# Substitutions in a minibinder against a bacterial CdiA nuclease domain

The target was a bacterial tRNA nuclease CdiA C-terminal domain-containing protein.

Target sequence: MRKDMGMIADWWYEDQGSLLELHTGYRNNIKMYLPDFTILTNEGEYEFEETKGWFPPKDYTKIKLALEQYDNPITLIFANLTNCKSNRPQYNRAMRLKPHLETKGGRLILDAGKSIFKPIQFMFEY

Starting minibinder sequence: SRNEERLRRLLDEMRERLAEGGLSSEKFRDYKAFESYASEMLTRYPERVTEEVANTFEDVYRELV

A model of the two together, with the target as the first chain:
Amino acid sequence: MRKDMGMIADWWYEDQGSLLELHTGYRNNIKMYLPDFTILTNEGEYEFEETKGWFPPKDYTKIKLALEQYDNPITLIFANLTNCKSNRPQYNRAMRLKPHLETKGGRLILDAGKSIFKPIQFMFEY
Amino acid sequence: SRNEERLRRLLDEMRERLAEGGLSSEKFRDYKAFESYASEMLTRYPERVTEEVANTFEDVYRELV
């Protein structure tokens, strides 16, 4: 993952200084989003990474709002999100987000984890 | 249930490992994925946490750590 982004200056897990306020558009409601990883590039810019196992509609909306309201690249990383029957709604949702991630300079990574998570993933099918 | 408590313990242990720091980025990613799955199972589908489910999570946990 970090090799795909090249050399970086620093990184943090759940950096509270990166807590994003997301405006939902309804009566000034604000949702809070803390990225899993904050990355400081060698150029001095901040980028975010979000790692997911499961990807429900509420998480799609959160990332979409973050991409709309902030200029920082966000890379969305799935441990093992394949296009199979059990994953199809989540896979389609991720693929719908892909161009938005790329427009801001981020990436969608579908299989950064290992097949070790497949048995767990199947537990959600039932 | 007993199996839910087993899975909760694994989740708590993984969260502690994530909070300790000092892990490679690959290990942070793997541990966070496990945390995500365990948290969602307990939150959304606690009634599905059978002995088989708890065993499956435990097996994956042992392989990751």

All structures and effects on binding described here were computed, and none has been tested by experiment.

## Step 1: Lys32→Glu

The substitution Lys32→Glu in the binder's second helix was predicted to impair binding. The lysine had formed salt bridges with target Glu14 and Asp36 and rested against Thr51. The variant could not be placed reliably, perhaps because a negative charge now faced these acidic residues.

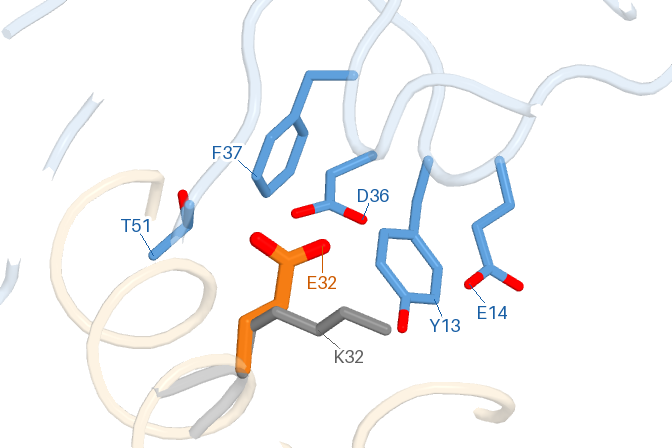
Lys32→Glu overlaid on the earlier pose near target Glu14, Asp36 and Thr51, with the old side chain gray, the new one orange and target residues blue. The close-ups each come from a single predicted structure, whose polar contacts are dashed; the text goes by what most predictions agree on, which may be fewer bonds.

## Step 2: Asp30→Asn

With Asp30→Asn, also in the second helix, the binder was less likely to bind, by the model. The aspartate had only grazed target Gly113 and Phe117, yet its neutral counterpart gave no dependable pose. Such marginal contacts did not explain the result.

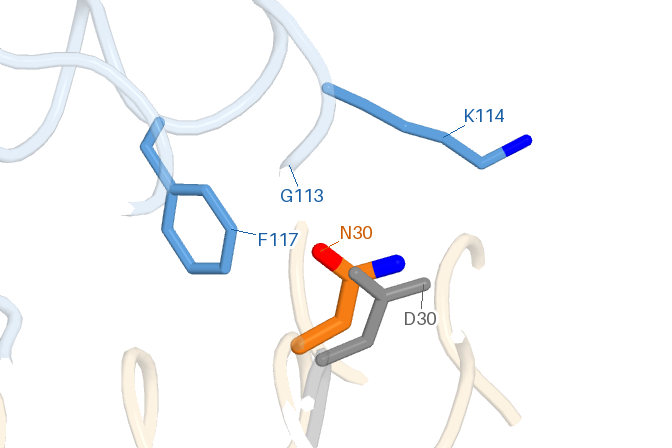
Asp30→Asn beside target Gly113, Lys114 and Phe117.

## Step 3: Ala33→Glu

Ala33→Glu was predicted to impair binding. The binder's alanine had lain against target Phe117, and the glutamate left the complex poorly defined. Burying a carboxylate beside an aromatic ring would probably cost hydration with little in return.

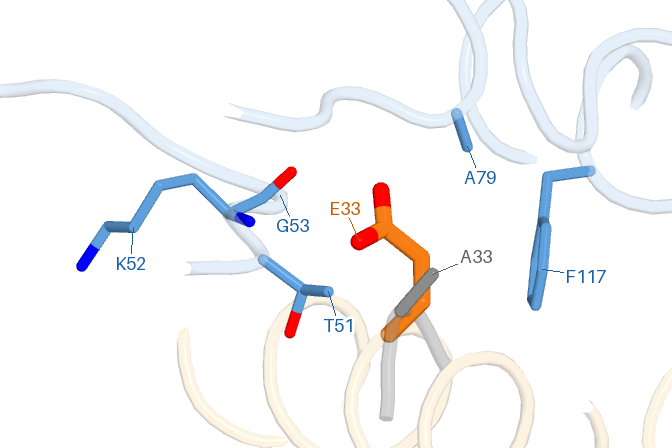
Ala33→Glu near target Thr51, Ala79 and Phe117.

## Step 4: Ser36→Ala

The model rated the Ser36→Ala binder less likely to bind. Serine had hydrogen-bonded to the backbone of target Gly53, which an alanine side chain cannot do. The variant's position was uncertain, suggesting that this bond helped to locate the second helix.

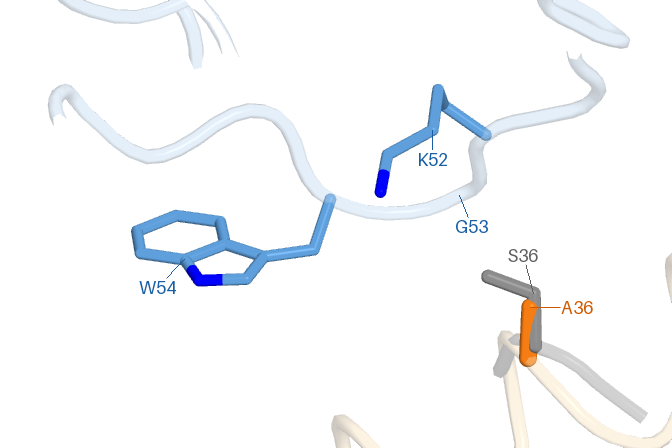
Ser36→Ala beside target Lys52, Gly53 and Trp54.

## Step 5: Glu63→Lys and Leu64→Lys

Together, Glu63→Lys and Leu64→Lys were predicted to impair binding severely. Both residues, at the end of the binder's third helix, had touched target Ile116, and the leucine had also covered Phe117. No reliable complex emerged. Added positive charge may have suited this nonpolar patch poorly, but the contributions of the two substitutions could not be separated.

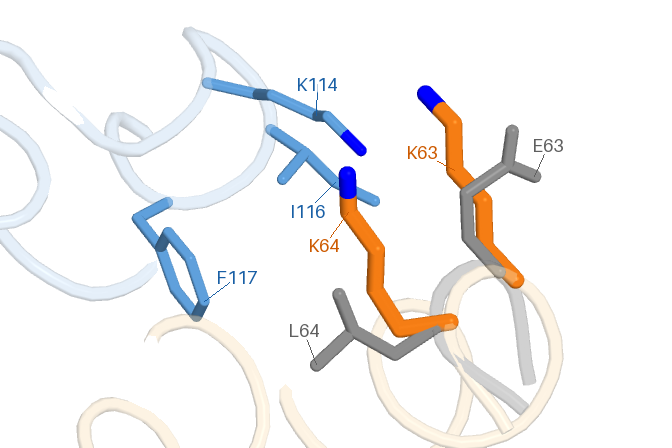
Glu63→Lys and Leu64→Lys overlaid on the earlier pose near target Lys114, Ile116 and Phe117.

## Step 6: Tyr37→Ile

Tyr37→Ile left the binder less likely to bind, by the model. From the second helix, the tyrosine had spanned target Gly53, Phe117, Ile120, Gln121 and Phe124. Isoleucine yielded no trustworthy pose, presumably because a shorter, branched side chain could not replace the broad ring. The starting sequence remained the best design so far.

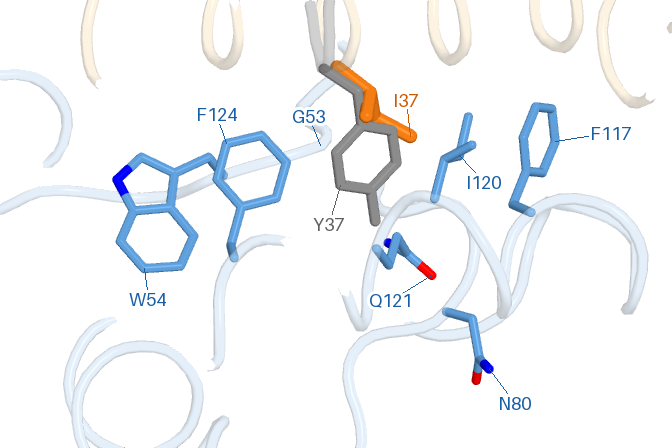
Tyr37→Ile among target Gly53, Phe117, Ile120, Gln121 and Phe124.

## Step 7: Phe28→Val and Val60→Ala

The pair Phe28→Val and Val60→Ala was predicted to improve binding and was carried forward. In the second helix, Val28 retained the phenylalanine's contacts with target Tyr13 and Phe37. In the third, Ala60 kept target Ile120 but no longer reached Phe117.

Elsewhere, binder Arg29 met target Phe37, binder Thr56 met target Met123, and binder Lys32 shifted its packing from target Asp36 to Tyr13. Smaller side chains may have let the helices settle more comfortably, although this step alone could not credit either substitution.

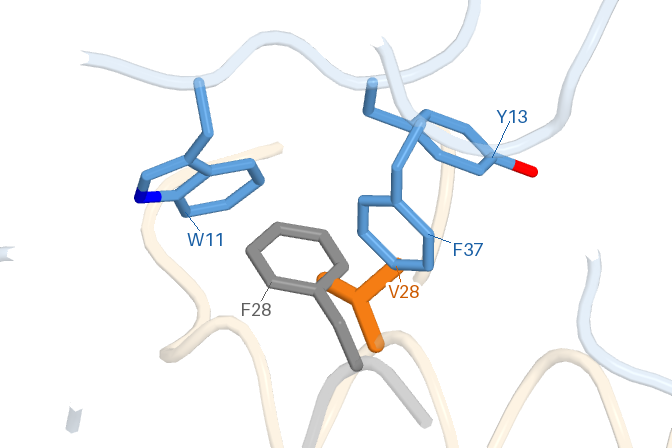
Phe28→Val beside target Trp11, Tyr13 and Phe37.

## Step 8: Ala60→Tyr

Compared with the new best design so far, the Ala60→Tyr variant was far less likely to bind, by the model. The binder's alanine had fitted against target Ile120, whereas tyrosine left the docking unresolved. There was probably too little room for a ring between the third helix and the target.

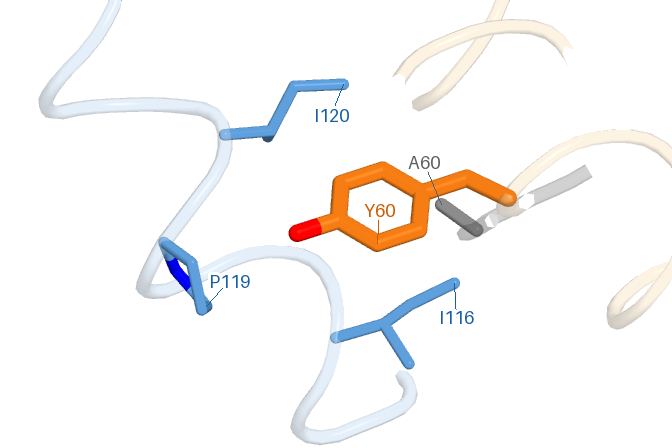
Ala60→Tyr facing target Ile116, Pro119 and Ile120.

## Step 9: Phe34→Leu and Glu40→Ile

Combining Phe34→Leu and Glu40→Ile in the second helix was predicted to impair binding. Leu34 still touched target Phe117, and Ile40 still touched target Trp54 and Phe124, but the glutamate's hydrogen bond to Trp54 was gone. Binder Ser36 also lost its bond to target Gly53, and binder Thr56 and Ala60 left target Ile120. These losses apparently outweighed a salt bridge gained between binder Glu26 and target Lys114, though neither substitution could be singled out.

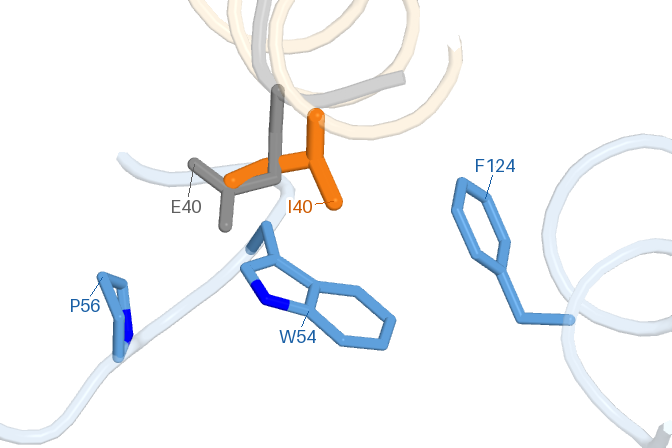
Glu40→Ile near target Trp54, Pro56 and Phe124.

## Step 10: Val28→Phe

Restoring the binder's original residue with Val28→Phe made it less likely to bind, by the model. Valine had nestled against target Tyr13 and Phe37, while the revertant could not be positioned with confidence. Because Ala60 stayed in place, this comparison indicated that Val28 contributed to the gain in step 7, perhaps by fitting more easily against the target's rings.

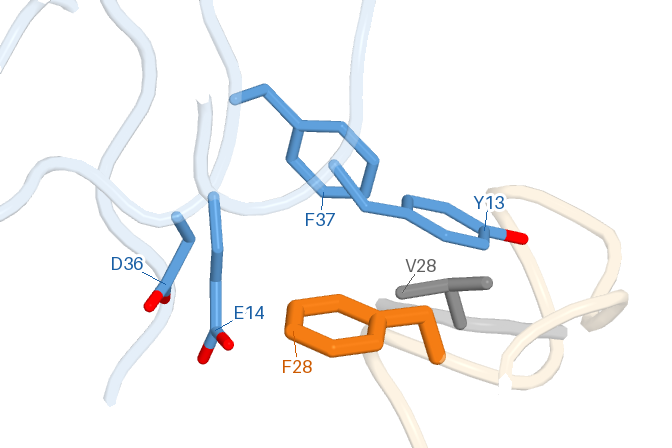
Val28→Phe beside target Tyr13, Glu14, Asp36 and Phe37.

## Step 11: Ala33→Phe

Ala33→Phe was predicted to improve binding greatly, and the variant became the best design so far. Where alanine had met only target Phe117, the ring also reached Thr51, Lys52, Ile77, Phe78, Ala79, Ala112 and Gly113. It appeared to fill a largely nonpolar pocket, which would also account for the poor result with glutamate. Binder Ala60 gained target Ile116, while peripheral contacts from binder Arg29, Lys32 and Thr56 were lost.

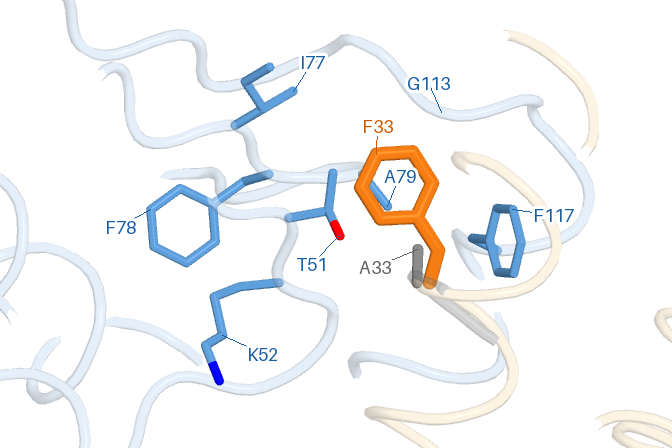
Ala33→Phe among target Thr51, Ile77, Phe78, Ala79, Gly113 and Phe117.

## Step 12: Ser25→Met and Val53→Trp

A binder carrying Ser25→Met and Val53→Trp was less likely to bind, by the model. In the second helix, Met25 extended the serine's contact with target Trp11 to Met1, Phe37 and Ile39. In the third, Trp53 merely touched target Met123, as valine had. Meanwhile, binder Phe33 lost target Lys52 and Gly113, and binder Asp30 lost target Lys114. The added bulk may have disturbed the central fit, but the responsible substitution was unclear.

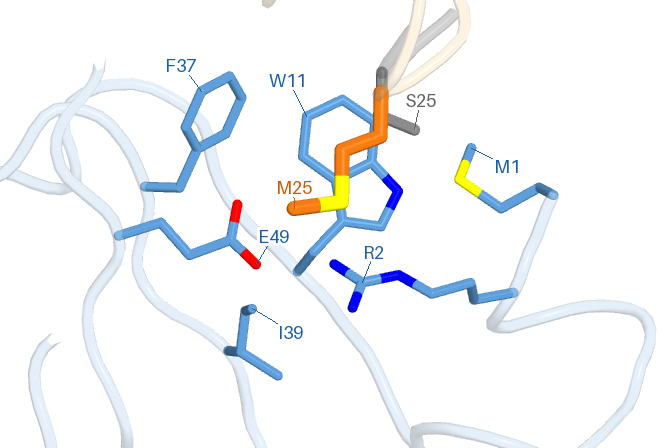
Ser25→Met near target Met1, Trp11, Phe37 and Ile39.

## Step 13: Glu40→Arg

Glu40→Arg was predicted to leave binding essentially unchanged and was not kept. Like the glutamate, the binder's arginine lay along target Trp54 and Phe124. It gained a hydrogen bond to the backbone of target Gly53, while binder Tyr37 lost its own bond there. This exchange, along with scattered gains and losses nearby, may have evened out, suggesting that a long side chain of either charge could serve.

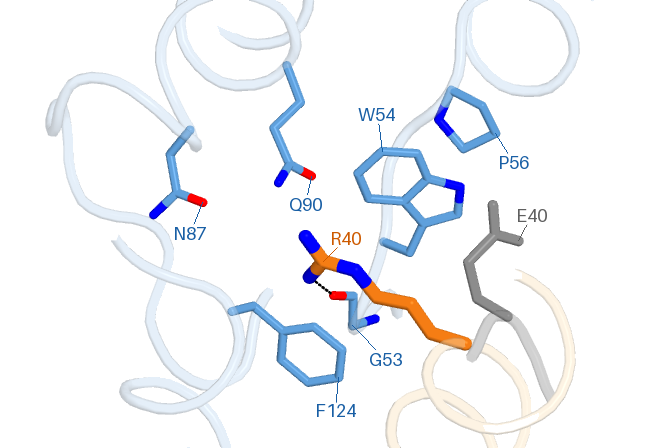
Glu40→Arg beside target Gly53, Trp54 and Phe124.

## Step 14: Tyr37→Phe

With Tyr37→Phe, the binder was more likely to bind, by the model, and the substitution was retained. Removing the hydroxyl eliminated a hydrogen bond to the backbone of target Gly53. The ring kept target Gly53, Phe117, Ile120 and Gln121 and exchanged Phe124 for Trp54. Binder Lys32 also gained a hydrogen bond to target Tyr13. Taken with the isoleucine result, this implied that the site favored an aromatic ring and did not need the hydroxyl.

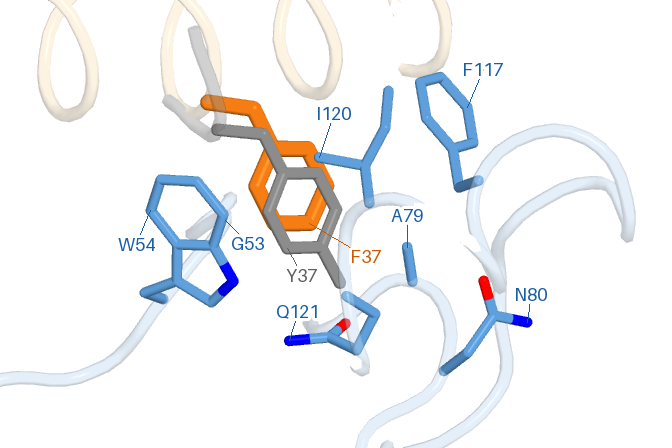
Tyr37→Phe among target Gly53, Trp54, Phe117, Ile120 and Gln121.

## Step 15: Val28→Phe and Ala60→Val

The double reversion Val28→Phe and Ala60→Val was predicted to impair binding sharply. Phe28 added target Trp11 to the valine's contacts, and Val60 pressed on target Phe117 and Ile120, where alanine had merely brushed Ile116 and Ile120. However, binder Lys32 lost its packing against target Tyr13, binder Phe34 left target Phe117, and binder Phe37 shifted away from target Trp54. The larger pair may have unsettled the helices, although the share of position 60 remained unknown.

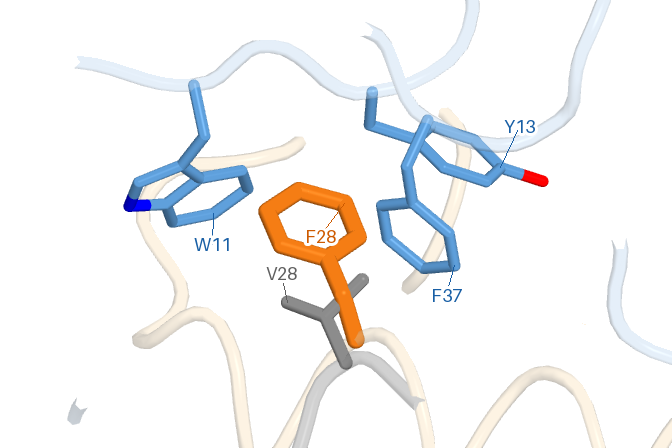
Val28→Phe near target Trp11, Tyr13 and Phe37.

## Step 16: Phe33→Leu

Phe33→Leu made the binder much less likely to bind, by the model. Leucine retained target Thr51, Ala79 and Phe117 but fell short of Ile77, Phe78, Ala112 and Gly113. Binder Phe37 and Met41 also lost target Trp54, and binder Glu40 lost a salt bridge with target Lys58. Nonpolar character alone seemed insufficient without the reach of the ring.

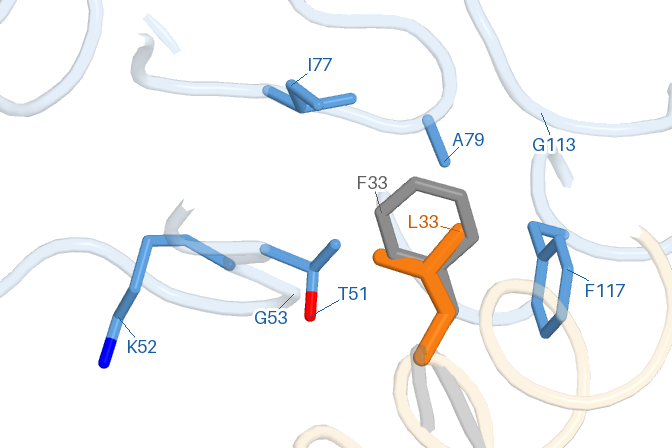
Phe33→Leu among target Thr51, Ile77, Ala79, Gly113 and Phe117.

## The resulting design and the target's preferences

The best design overall came from step 14 and combined Phe28→Val, Ala33→Phe, Tyr37→Phe and Val60→Ala. By the model, it was far more likely to bind than the starting sequence, and its interface was predicted with confidence.

Final sequence: SRNEERLRRLLDEMRERLAEGGLSSEKVRDYKFFESFASEMLTRYPERVTEEVANTFEDAYRELV

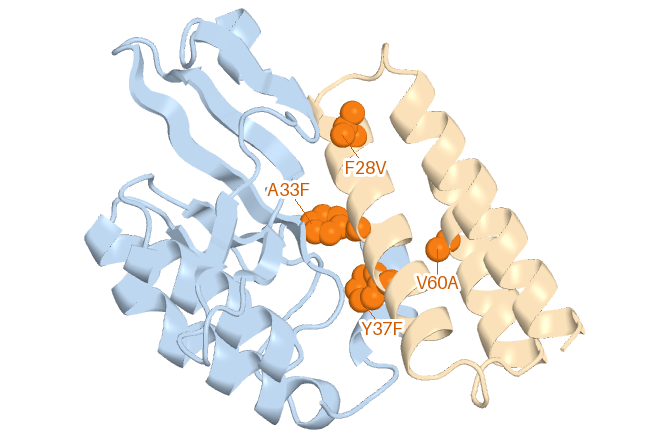
The whole final complex, with the target pale blue, the binder pale orange and the side chains that differ from the start as orange spheres.

The predictions favored an interface centered on two phenylalanines in the binder's second helix. One, at position 33, filled the pocket between target Ile77, Ala79 and Phe117, and the other, at 37, spanned target Trp54, Phe117 and Ile120. Around them, the model preferred Lys32 opposite target Glu14 and Asp36, Ser36 bonding to the target backbone, a compact Val28 against target Tyr13, and Asp30 over asparagine. Position 40 accepted glutamate or arginine. In the third helix, the favored design placed a small residue at 60 and leucine at 64 against the nonpolar surface formed by target Ile116, Phe117 and Ile120.

The predictions argued against glutamate at binder positions 32 or 33, aliphatic replacements for either central ring, aromatic bulk at 28 or 60, and paired lysines at 63 and 64. Larger side chains were favored where the target appeared to offer a pocket, and extra contacts at the edges did not by themselves improve predicted binding.